Researcher: The target is a bacterial transposase IS200-like domain-containing protein. Our 70-residue minibinder is meant for a site made of helices, strands and loops.

Target sequence: MQYRRATIEGGTYFFTLVTHKRQRLLSLPTNVSLLRNIFRDVMQQHPFIIDAFVLLPDHLHCLWTLPQGDRNFSTRWRLIKSYFSRQCITLSQENLSTSRQNKKERAIWQRSFWEHLIRDEVDFKNHLEYIHYNPVKHGLVKAPKDWEYSSFHRSVRQGTYDITWGAGQGIVFDSNIGKE

Starting binder: MREPLSPEALADLSREVYELLRARSSSPSSDALSDEELERFIGFVAQVLERFPGLPPTPEAVLEDQFNAF

In silico complex, binder last:
């Protein structure tokens, strides 16, 4: 099977990461704080712009822009996934030795993640809206403003959206936008 | 609408952003940035300011925007 991963220096990428067995652990407040700290730690050596982000109980979506001269999102996710797996609060505790770190990561995350290189401004806008509407799409809330763990609130402060955007609407996205 | 920072001001801001990032890190890097890493970080800060034109060009605002993204 031939697979081609598009990477470019300074690119903007859409990502989806899913927990193992869709465990609903990502939106636990302690784990949210942990993930924020891990992003901060990774950014010291591997900076990236968070253009958009949403954290759901069993998966996350984001848009990242990498610095000019850099296409290495793989290292960033490897570090983030590894650090999170070591420290997160789980729904089921297991005693794991240090030599079982790979098993620990596979207990938290599905092995692969989805990535998509953003092609143009229309593609960017569609993925941005998908990210911010995602909690409504999943029936977690009735409006994007009601989901705390989202870049929607930053976007409202910056004037991209009215606070009521996505409320009471059945927004439908192209079937090829977003994997989860 | 925003006037661009001079190269010197952008470099100064970028060094301040990095130092603030280190100060708030749970695992701060022990080494100063190399010249190559600094240039890359300058590029990062320039991109943030370009992407978010209403953002004040201060270290706190740049990091707040990125850390409070979600």
């Amino acid at each position: 099977m031939q697979y081609r991963r598009a990477t470019i220096e300074g690119g903007t990428y859409f990502f989806t990461l899913v927990t193992h067995k869709r465990q609903r652990l990502l939106s636990l407040p302690t784990n949210v704080s942990l993930l924020r700290n891990i992003f901060r730690d990774v950014m010291q050596q591997h900076p990236f712009i968070i253009d958009a982000f949403v954290l759901l109980p069993d998966h996350l979506h984001c848009l990242w822009t990498l610095p000019q001269g850099d296409r290495n999102f793989s290292t960033r996710w490897r570090l983030i996934k590894s650090y999170f797996s070591r420290q997160c609060i789980t729904l089921s505790q297991e005693n794991l030795s240090t030599s079982r770190q790979n098993k620990k990561e596979r207990a938290i995350w599905q092995r692969s993640f989805w990535e998509h290189l953003i092609r143009d401004e229309v593609d960017f806008k569609n993925h941005l809206e998908y990210i911010h509407y995602n909690p409504v799409k999943h029936g977690l809330v009735k409006a994007p403003k009601d989901w705390e763990y989202s870049s929607f609130h930053r976007s409202v402060r910056q004037g991209t959206y009215d606070i009521t955007w996505g409320a009471g609407q059945g927004i439908v996205f192209d079937s090829n936008i977003g994997k989860e | 609408m925003r006037e661009p920072l001079s190269p010197e001001a952008l470099a100064d801001l970028s060094r301040e952003v990095y130092e603030l990032l280190r100060a708030r890190s749970s695992s701060p890097s022990s080494d100063a940035l190399s010249d190559e890493e600094l240039e890359r970080f300058i590029g990062f800060v320039a991109q943030v300011l370009e992407r978010f034109p209403g953002l004040p060009p201060t270290p706190e605002a740049v990091l707040e925007d990125q850390f409070n993204a979600f």

Modeller: Every structure and outcome here is a model's prediction, with no laboratory measurement behind it. Each mutant is compared with the current lead, initially the starting binder.

Researcher: What does D65Y do, in the binder's third helix?

Modeller: It ranks about the same and is not kept. Asp65 forms a salt bridge with target Arg154 and hydrogen-bonds to target Gln158. Tyrosine gives up both, but rests against Arg154 and retains the backbone hydrogen bond to it, so a negative charge seems dispensable here.

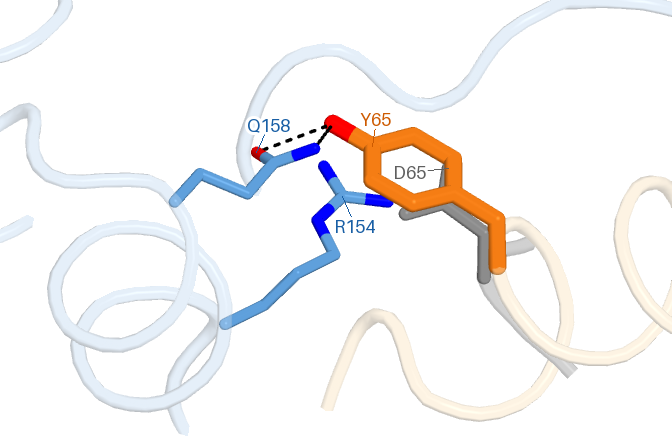
D65Y by target Arg154 and Gln158, with the old side chain gray, the new one orange and target residues blue. Here and below, any dashes link polar atoms that lie close in one sampled model; the text follows the consensus of the predictions, so the two can differ.

Researcher: And R22E/R24L/P28V, in the first helix and following loop?

Modeller: This ranks far lower. The original residues only graze target Arg40 and Gln44, and the mutant cannot be placed reliably, so contacts don't explain the drop.

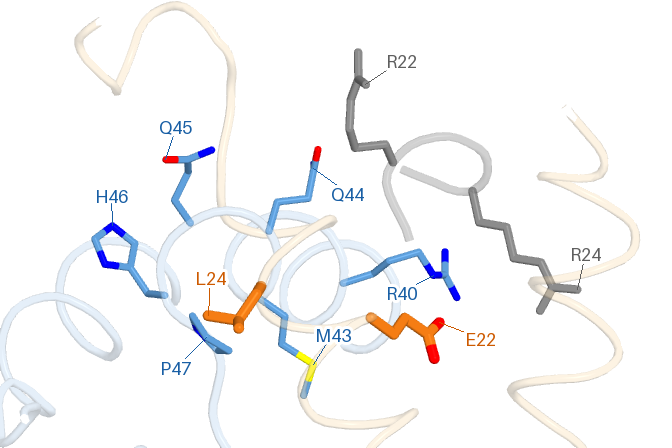
R22E and R24L overlaid on the earlier pose, near target Arg40 and Gln44.

Researcher: What about P28V alone?

Modeller: Predicted affinity decreases. Valine makes no lasting target contact, and binder Ser27 and Ser29 lose their backbone hydrogen bonds to target Gln44. Proline's rigid ring may shape the loop for those bonds.

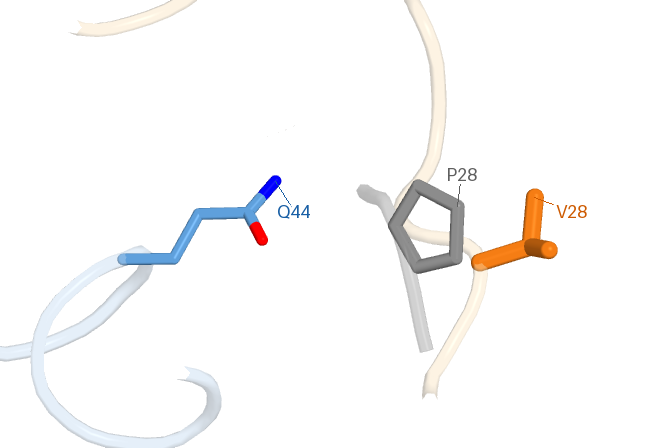
P28V beside target Gln44.

Researcher: How does Y18S/Q47A/R51D fare, across the first two helices?

Modeller: The predicted effect is strongly negative, and no dependable pose emerges. In the current lead, Tyr18 lies against target Gln44, Gln47 against target Ile49, and Arg51 pairs with target Asp51. Shorter side chains and an acid facing an acid could all hurt, but their effects can't be separated.

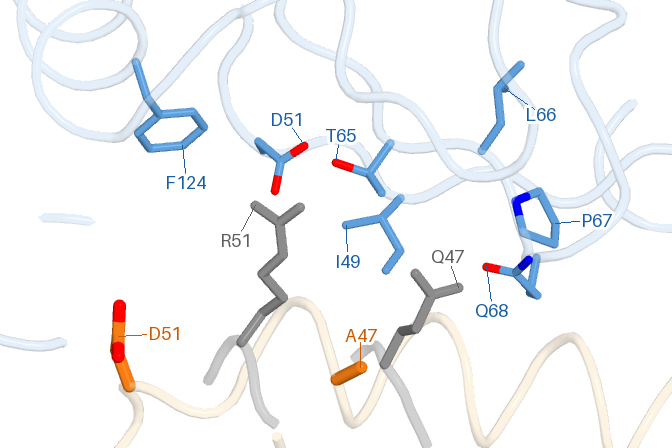
R51D and Q47A overlaid on the earlier pose, near target Ile49, Asp51 and Thr65.

Researcher: What happens with L21Y, in the first helix?

Modeller: It is predicted to bind more weakly. Leu21 nestles against target Arg40, Met43 and Gln44. Tyrosine lets go of Arg40, while binder Tyr18, Ser27 and Ser29 lose their contacts with Gln44. The larger ring probably displaces its neighbours.

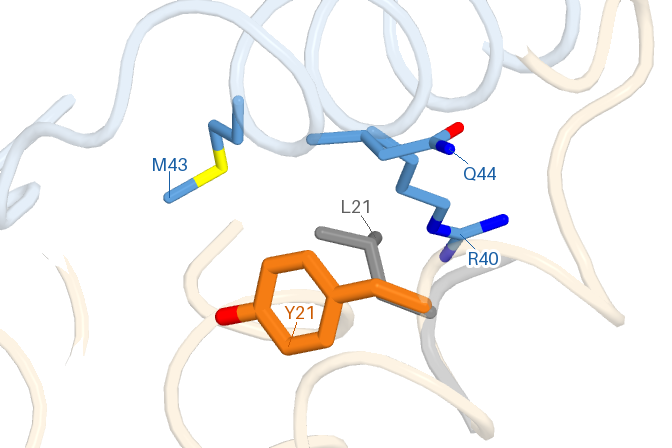
L21Y with target Arg40, Met43 and Gln44.

Researcher: And S27R/F44Y/D65H, in the loop and the second and third helices?

Modeller: Predicted affinity increases, and this becomes the current lead. Arg27 keeps the backbone bond to target Gln44 and adds contact with target Asp41. Tyr44 still covers target Pro47, Phe48 and Ile49, and its hydroxyl allows a hydrogen bond to the Phe48 backbone. His65 replaces the salt bridge with packing and hydrogen bonding to target Arg154 and Gln158. No single change can take the credit.

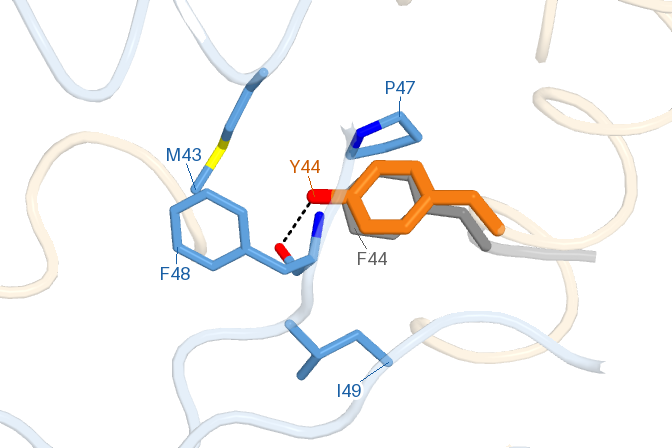
F44Y with target Pro47, Phe48 and Ile49.

Researcher: What does R51T do, in the second helix?

Modeller: The mutant ranks lower. Arg51 bridges to target Asp51, hydrogen-bonds to target Thr65 and leans on target Ile49. Short, neutral threonine only brushes the surface, suggesting that reach and positive charge matter here.

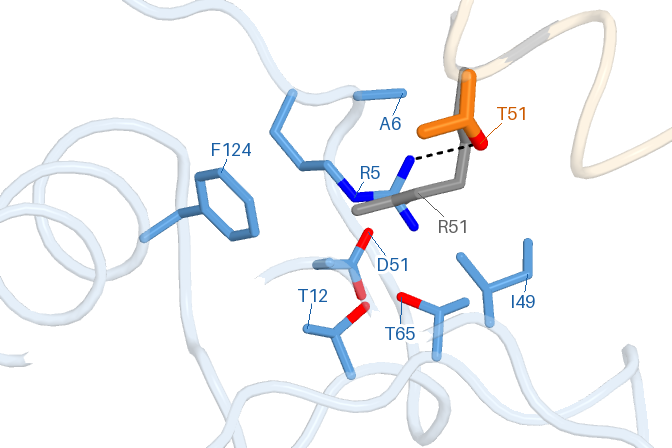
R51T near target Ile49, Asp51 and Thr65.

Researcher: How about R27D/E50K/R51Y?

Modeller: Much weaker binding is predicted. Tyr51 touches target Ile49 but lacks arginine's salt bridge. Asp27 loses hold of target Asp41 and Gln44, perhaps repelled by the former, and neighbouring loop bonds disappear. Binder position 50 has no steady contact either way. The blame can't be divided among the changes.

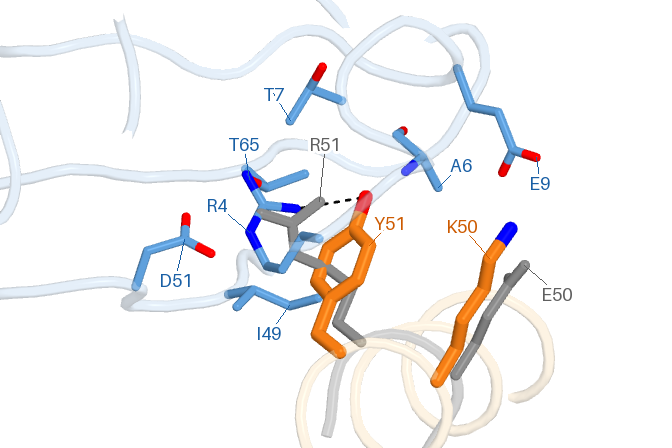
R51Y and E50K near target Ile49, Asp51 and Thr65.

Researcher: What about F41H, in the second helix?

Modeller: The predicted effect is negative. Like Phe41, histidine sits against target Pro47, and it adds a hydrogen bond to the target Gln44 backbone. However, binder Tyr44 loses its bond to target Phe48. A nonpolar ring may suit the proline surface better.

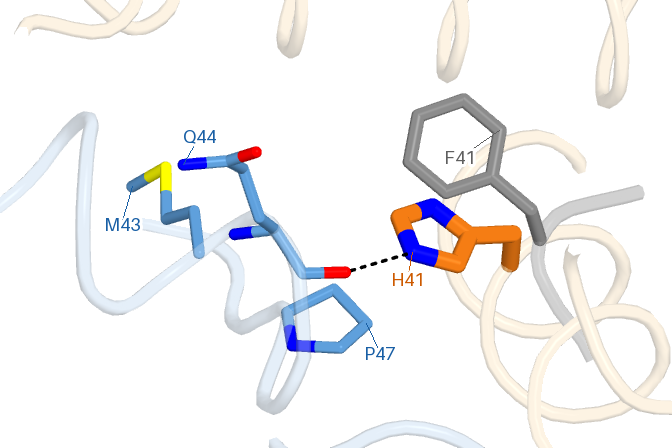
F41H beside target Gln44 and Pro47.

Researcher: And Q47R, in the same helix?

Modeller: Predicted affinity is essentially unchanged, so the current lead stays. Arginine keeps glutamine's contact with target Ile49 and reaches the backbones of target Gly10 and Leu66. Binder Tyr44 and Arg51 lose hydrogen bonds, which may cancel the gain.

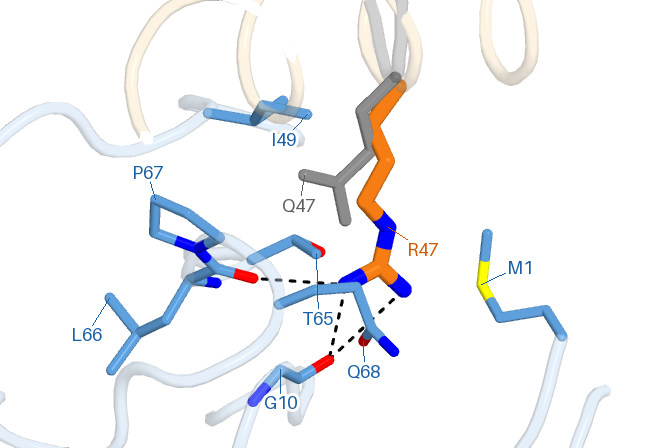
Q47R with target Gly10, Ile49, Thr65 and Leu66.

Researcher: How does Q66R fare, in the third helix?

Modeller: Predicted affinity decreases sharply. Gln66 lies along target Ile49 and hydrogen-bonds to the target Ile50 backbone. Arginine abandons both for target Met43, bringing its charge close to target Arg40. Repulsion and lost anchoring are likely causes, and binder His65 also loosens from target Arg154.

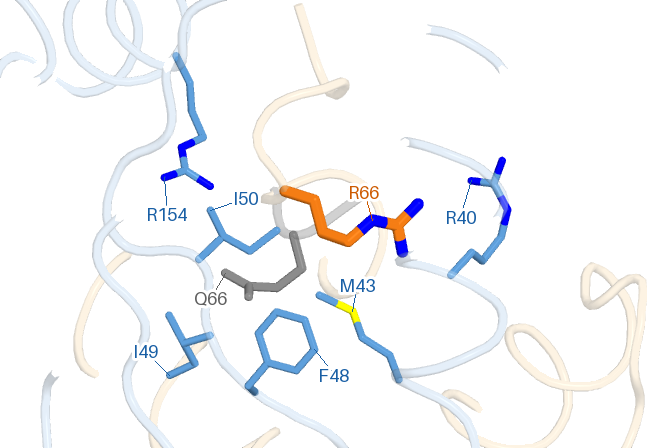
Q66R near target Arg40, Met43, Ile49 and Ile50.

Researcher: What does Y44E/E50D/F52I do, in and just after the second helix?

Modeller: It ranks much lower. Glu44 still touches target Pro47, Phe48 and Ile49, but puts a charge where a ring covered a largely nonpolar patch, which is plausibly costly. Binder positions 50 and 52 have little target contact before or after, though they could contribute. Binder Gln66 also loses its bond to target Ile50.

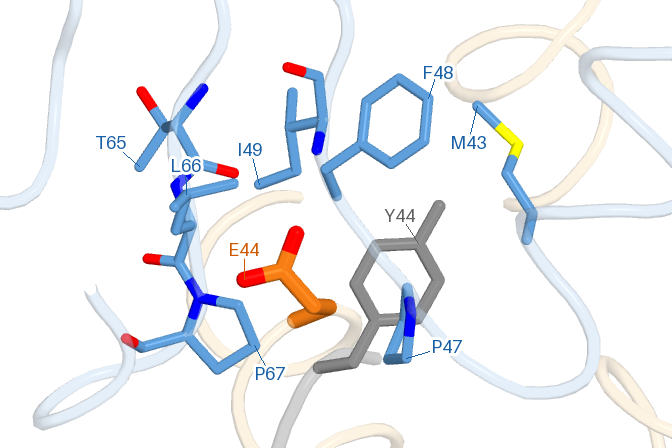
Y44E with target Pro47, Phe48 and Ile49.

Researcher: And F41Y?

Modeller: This mutant is predicted to bind more weakly. Tyr41 stays against target Pro47 and hydrogen-bonds to the backbones of target Met43 and Gln44, but binder Tyr18 leaves Gln44 and binder Tyr44 loses its hydrogen bond. As with histidine, a new polar contact seems to unsettle the surroundings.

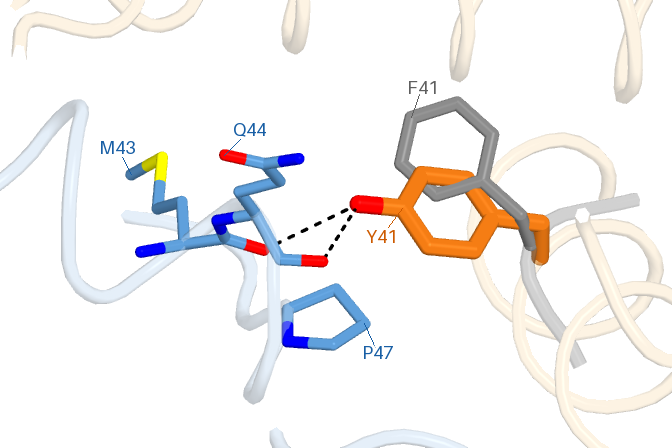
F41Y beside target Met43, Gln44 and Pro47.

Researcher: What about L33I/E37Q/Y44F, in the loop and second helix?

Modeller: The ranking barely moves, and these changes are not kept. Binder position 33 still has no steady contact, while Gln37 gains hydrogen bonds to the backbones of target Gln44 and Gln45. Phe44 retains the packing without the hydroxyl's bond. The ring may matter more than the hydroxyl, though Gln37 could be compensating.

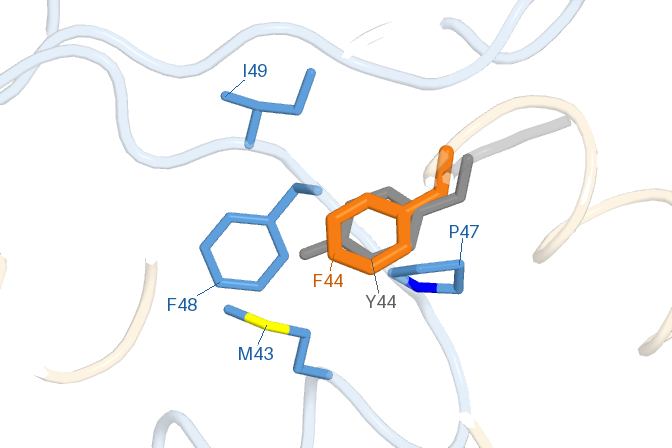
Y44F with target Pro47, Phe48 and Ile49.

Researcher: How does F70W do, at the binder's C-terminus?

Modeller: It is predicted to bind more tightly and becomes the current lead. Phe70 sits among target Leu35, Arg36, Phe39, Phe53 and Ser150. Tryptophan trades Phe39 for Leu55 and keeps the backbone bond to Arg36. Its larger ring probably fills this mostly hydrophobic pocket better. Elsewhere, binder Gln47 and Arg51 gain hydrogen bonds, while His65 and Ala69 give some up.

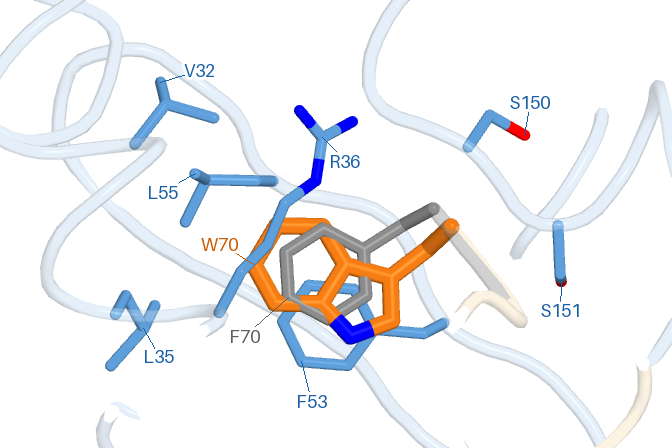
F70W among target Leu35, Arg36, Phe53, Leu55 and Ser150.

Researcher: And S29T/N68D/A69N, in the loop after the first helix and the tail?

Modeller: The mutant ranks lower. Thr29 keeps the backbone bond to target Gln44 and adds packing. Asp68 exchanges a hydrogen bond to target Arg40 for a salt bridge with target Arg157, and Asn69 leaves target Ile50 and Arg154 for His153 and Arg157. The tail may be drawn out of a better position, but no change is tested alone.

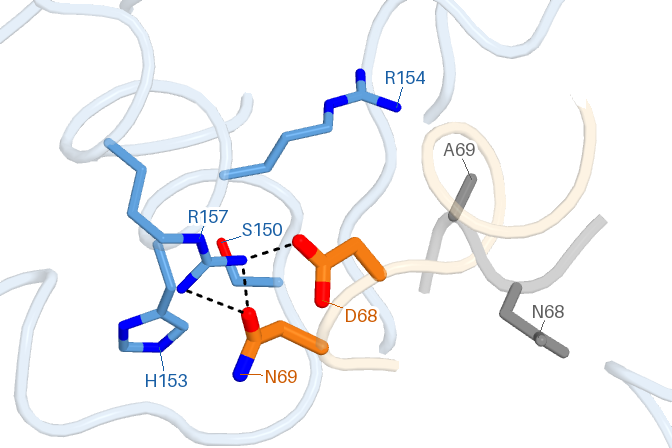
A69N and N68D near target His153, Arg154 and Arg157, with the old binder overlaid on the new pose.

Researcher: Which design is best overall?

Modeller: The one carrying S27R/F44Y/D65H/F70W. It ranks far higher than the start, with a confidently predicted interface.

Final binder: MREPLSPEALADLSREVYELLRARSSRPSSDALSDEELERFIGYVAQVLERFPGLPPTPEAVLEHQFNAW

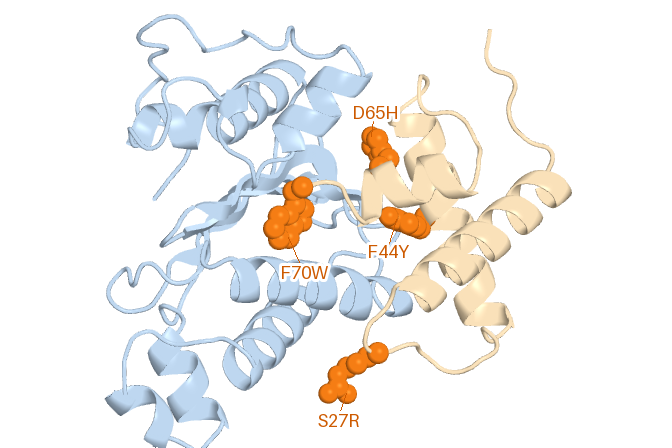
The final complex, with the target pale blue, the binder pale orange and changed side chains as orange spheres.

Researcher: What does this target want from a binder?

Modeller: The predictions favor a large aromatic at binder position 70, with tryptophan ahead of phenylalanine in the pocket by target Leu35 and Phe53. They favor another aromatic at binder position 44, over target Pro47 to Ile49. Binder Arg51 supplies a long, positive partner for target Asp51, and neutral Gln66 reaches the target Ile50 backbone. Near target Gln44, binder Leu21, Pro28 and Phe41 are best retained, along with the loop's hydrogen bonds. Binder positions 47 and 65 are more tolerant.

The predictions argue against arginine at binder position 66, a bulky ring at 21 and polar rings at 41. Acids at binder positions 27, 44 and 51 are suspect too, though seen only in combinations. An added hydrogen bond or salt bridge does not reliably raise predicted affinity when existing contacts are lost with it.